Client: My target is the very short patch repair endonuclease from Pseudomonadota: MADVVTPEQRSRMMSGIRGKGTKPEVLVRKALTGLGYRYRLHRRDLPGSPDIAMPGRRIAIFAQGCFWHMHAGCRFAKMPSTRPEFWHGKLSGNSARDRAVLADLTAMGWRVLWVWECAFRDLQTLSELPSLLQAWIESGEAFGEIAGPGSAVTREAG
The starting design is a 70-residue minibinder: MQSPEEIEEGKDRLRQIVLFGYDESEAKEAAAEVIAAAPEAQKPLLRELIERFEDDYSSDFIDELRALLQ
How does it sit?

Consultant: Every structure and binding effect here comes from computation, not measurement. On binder helix 1, Q16 hydrogen-bonds to target E117 and the backbone of F76, F20 nestles among target P24, A63, Q64, G65 and E117, and E9 and D12 pair with target K78 and R121. Helix 2 covers target W68, R83, F86 and W87, while helix 3 rests against target G21 and K23. Each round builds on the best design so far, the parent.

Client: How does Q16H alter the interaction?

Consultant: The predicted interaction is greatly diminished. Q16 lies against target F67 and bonds to F76 and E117, whereas the histidine variant cannot be placed reliably. A rigid ring may fit poorly where the flexible amide sits.

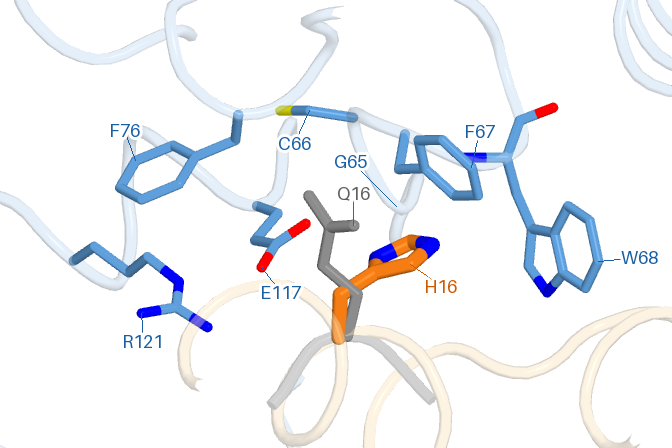
Q16H with target F67, F76 and E117, showing the old side chain in gray, the new one in orange and target residues in blue. Dashes in these pictures mark polar contacts in a single prediction; the text counts only contacts that most of the models share.

Client: Gain, loss or no change from F20S?

Consultant: A large predicted loss. The phenyl ring fills the space by target P24, A63 and G65, and with serine no dependable binding arrangement emerges. A small polar group probably cannot replace that buried surface.

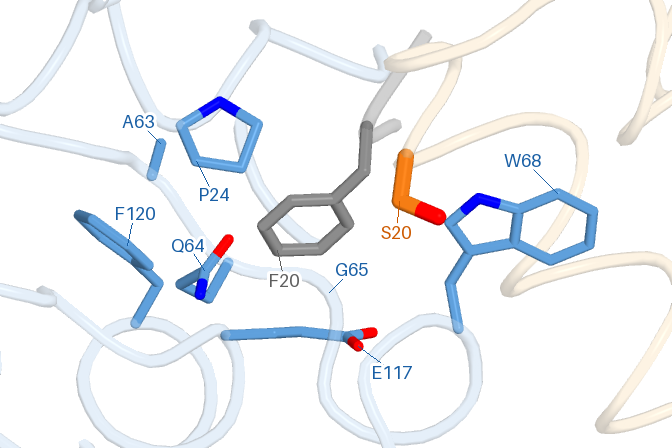
F20S with target P24, A63, Q64, G65 and E117.

Client: R52S: good idea or bad idea for binding?

Consultant: Neither, really. Predicted binding holds about steady. This helix 3 position trades target G21 for K20 as the binder shifts. Binder Q16 gains bonds to the target backbone while D12 and E26 lose contacts, so the changes may cancel. The starting design remains the parent.

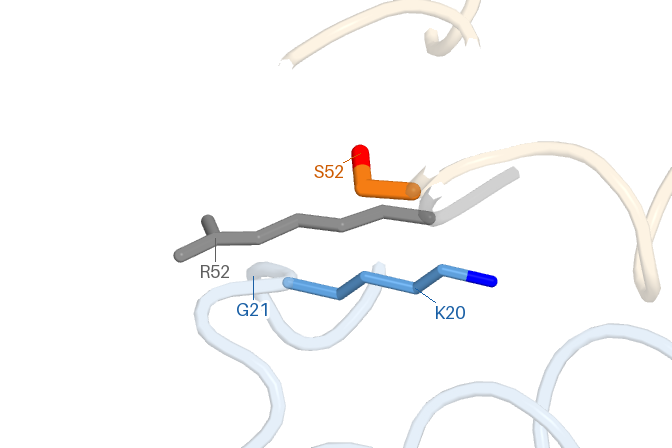
R52S with target K20 and G21.

Client: What does R15I do to affinity?

Consultant: It raises predicted affinity. On helix 1, R15 holds a positive charge close to target R121. Isoleucine still touches R121 and also reaches target R10 and M13, while binder L19 and L49 pick up target I17 and M14. Less repulsion and more nonpolar contact probably both help. R15I joins the parent.

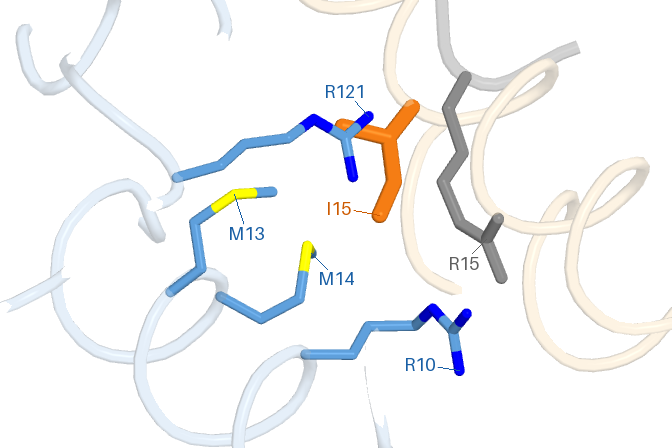
R15I with target R10, M13, M14 and R121.

Client: What's the binding outcome of L19M with E33Y?

Consultant: A large predicted reduction. In the parent, L19 touches target I17, and E33 forms a salt bridge with target R83 and a hydrogen bond with W87. The variant has no trustworthy placement. Losing the charge pair is a plausible cause, but this round cannot separate the substitutions.

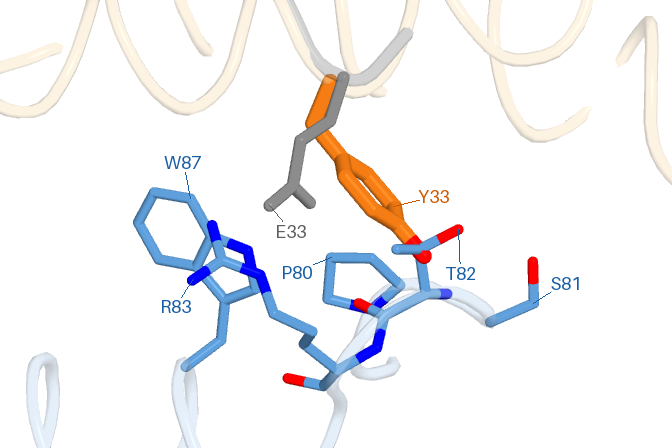
E33Y laid onto the parent's pose, with target T82, R83 and W87.

Client: How does Q16Y with L49D look for binding?

Consultant: Poor; modelled binding deteriorates. Tyrosine leans on target E117 and R121 without glutamine's hydrogen bonds, aspartate on helix 3 gives up leucine's contact with target M14, and the binder shifts. Either substitution could be responsible.

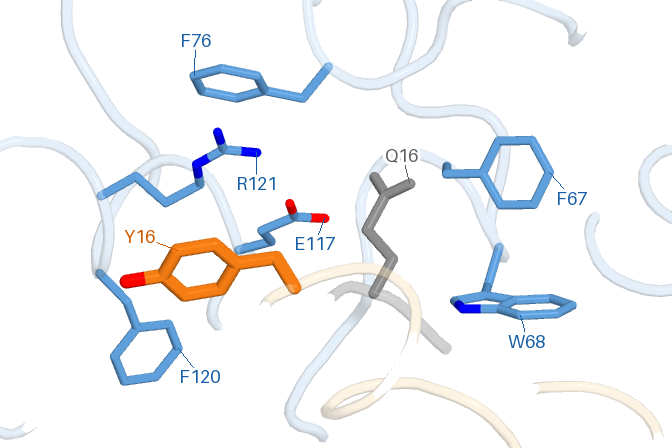
Q16Y with target F67, W68, F76, E117 and R121.

Client: How does R52Y alter the interaction?

Consultant: The computed interaction is sharply diminished. In this parent, R52 lies against target R18, so removing its charge might seem helpful, yet the tyrosine variant finds no convincing fit. Serine's earlier tolerance hints that the ring is the trouble, but the contacts don't explain a loss this large.

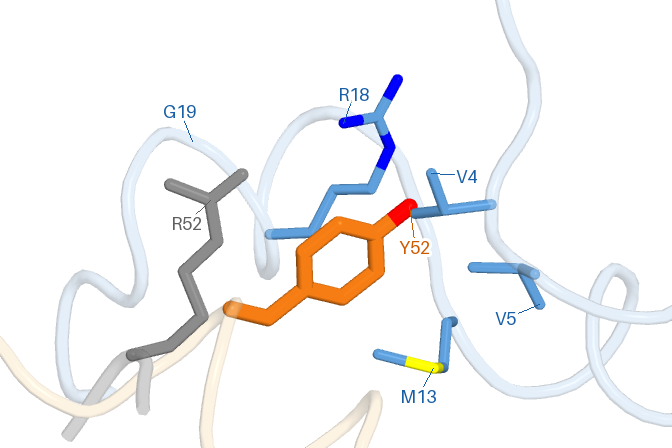
R52Y with target M13, R18 and G19.

Client: Gain, loss or no change from I17M on the binder?

Consultant: A predicted loss. Both side chains touch target W68 from helix 1, but binder Q16 loses its backbone hydrogen bond to W68, and E29 its contact with target W87. Branched isoleucine may brace this region better than flexible methionine.

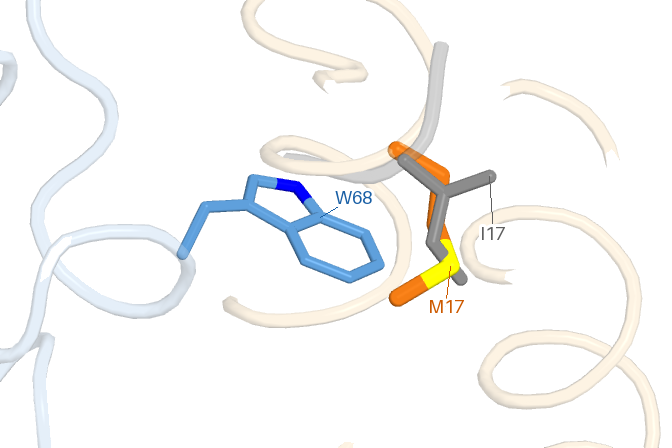
Binder I17M with target W68.

Client: L49I: good idea or bad idea?

Consultant: Bad idea by the prediction; binding drops. Leucine sits against target M14, which isoleucine only grazes. Branching nearer the backbone seems to cost the reach needed for that nonpolar contact.

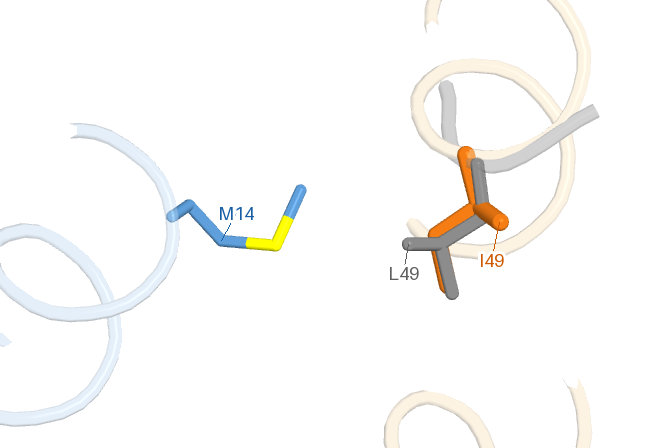
L49I with target M14.

Client: What does E33F do to affinity?

Consultant: It reduces expected affinity. The ring lies against target R83, F86 and W87, but cannot make glutamate's salt bridge or hydrogen bond. Binder D12 also loses its hold on target F76 and R121. Despite the aromatic neighbours, polar pairing appears to matter more here.

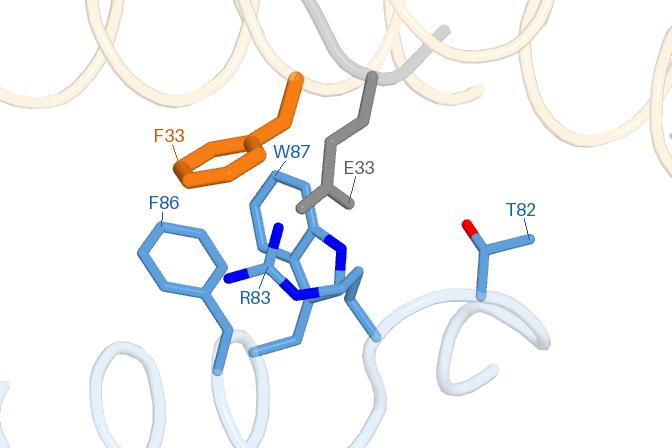
E33F with target R83, F86 and W87.

Client: What's the outcome of I17F on the binder?

Consultant: A reduction in predicted binding. Phenylalanine touches target F67 as well as W68, but binder Q16 and F20 lose their backbone hydrogen bonds to W68. The added bulk may unseat its neighbours. The parent still carries only R15I.

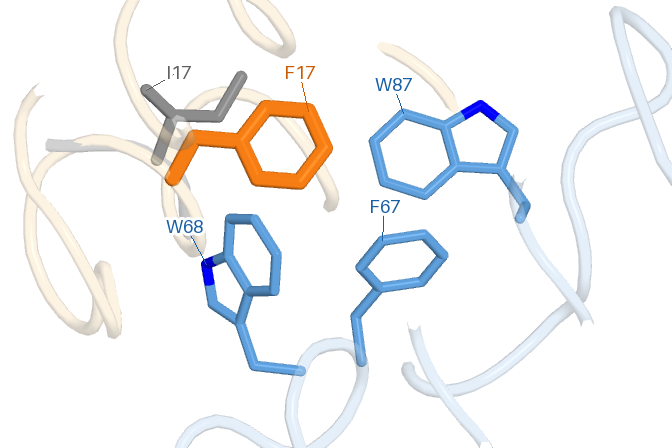
Binder I17F with target F67, W68 and W87.

Client: How does E33D look?

Consultant: Promising: modelled binding improves. Aspartate keeps the salt bridge to target R83 and the hydrogen bond to W87, and rests against T82 instead of W87. The shorter acid may make the same bonds with less flexibility to surrender. E33D is carried forward.

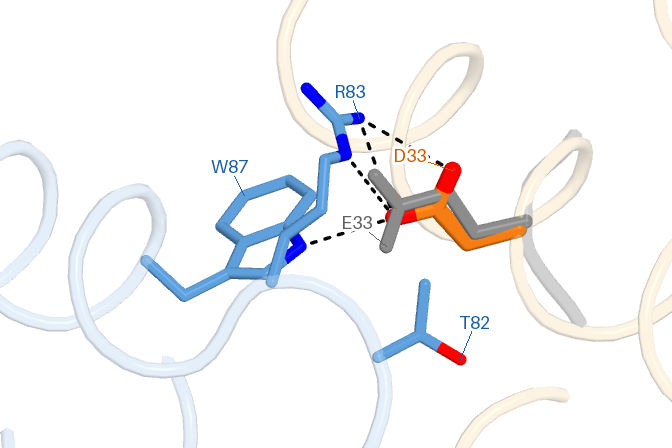
E33D with target T82, R83 and W87.

Client: How does F20R alter the interaction?

Consultant: The predicted interaction is severely diminished. Arginine finds a salt bridge with target D51, but abandons the ring's contacts with target P24, G65, E117 and F120, and the backbone bond to W68. As with serine, the likely cost is leaving that pocket unfilled.

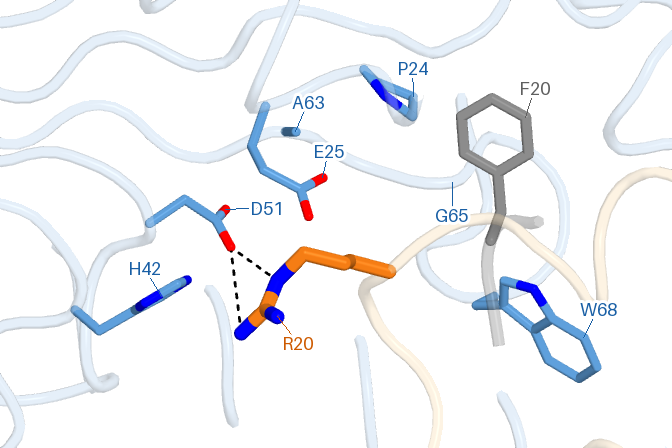
F20R with target P24, D51, G65 and W68.

Client: Gain, loss or no change from Q16S with A30L?

Consultant: A predicted gain. Serine hydrogen-bonds to target W68 and E117, though glutamine's bond to the F76 backbone is gone. On helix 2, alanine touches only target W87, whereas leucine spans F67, W68 and W87. The smaller serine may make room for leucine to fill this aromatic cluster, but neither is tested alone. Both enter the parent.

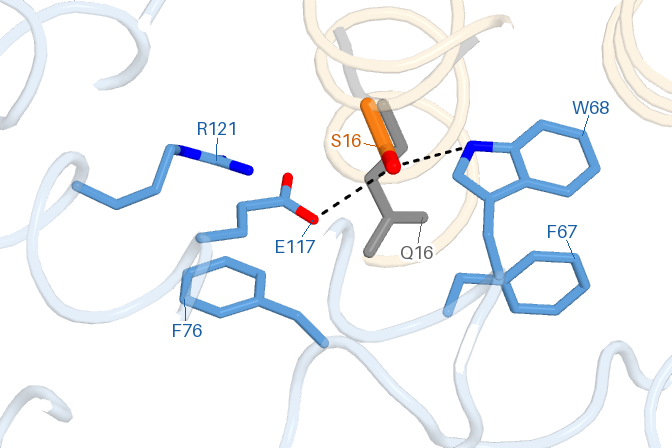
Q16S with target F67, W68, F76 and E117.

Client: F53Y: good idea or bad idea?

Consultant: Bad idea; computed binding drops. On helix 3, phenylalanine touches target M14, G21, T22 and K23, while tyrosine keeps only G21 and K23. Binder S16 also loses its bond to target W68. The added hydroxyl may push the ring out of a close fit.

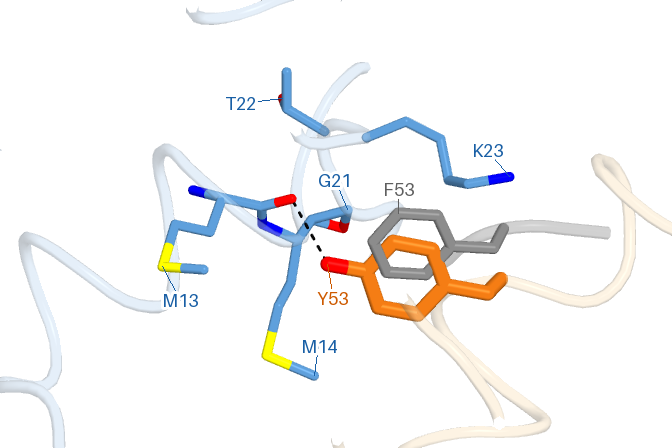
F53Y with target M14, G21, T22 and K23.

Client: What does E48F do to affinity?

Consultant: It leaves predicted affinity about the same. This helix 3 glutamate has no lasting contact with the target, while phenylalanine reaches target V5, M13 and M14. The contacts don't explain why that brings no benefit, and the parent stays as it is.

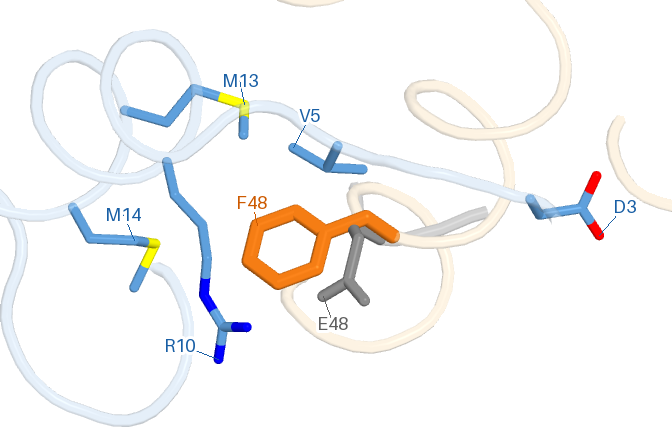
E48F with target V5, M13 and M14.

Client: Which design comes out best overall?

Consultant: The one carrying R15I, Q16S, A30L and E33D: MQSPEEIEEGKDRLISIVLFGYDESEAKELAADVIAAAPEAQKPLLRELIERFEDDYSSDFIDELRALLQ
It is predicted to bind far better than the starting design, and its interface is modelled with confidence.

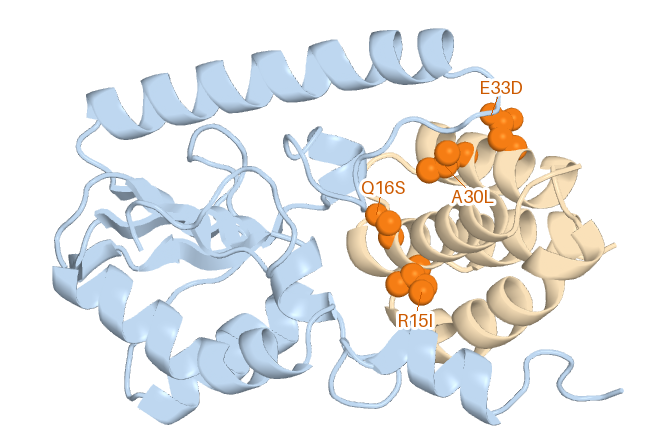
The whole final complex, with the target pale blue, the binder pale orange and side chains that differ from the start as orange spheres.

Client: So what does this target want from a binder?

Consultant: On helix 1, the predictions favor phenylalanine at 20, filling the pocket by target P24, G65 and F120, and nonpolar isoleucine at 15 beside target R121. Position 16 suits a hydrogen-bonding partner for target E117, with serine doing well when paired with leucine at 30, which fills the cluster of target F67, W68 and W87. On helix 2, position 33 favors a short acid facing target R83 and W87. On helix 3, L49 and F53 enclose target M14. Around these, binder E9, D12, E26 and E29 pair with the target's lysines and arginines, though no round tests them directly.

The predictions argue against small polar or charged residues at binder position 20, a positive charge at 15, and rings at 16, 33 or 52. They also disfavor enlarging binder I17, moving the branch of L49 or adding a hydroxyl to F53. Extra contact alone is not enough: the favored designs add nonpolar packing while preserving the hydrogen bonds to target W68 and E117 and the salt bridge to target R83.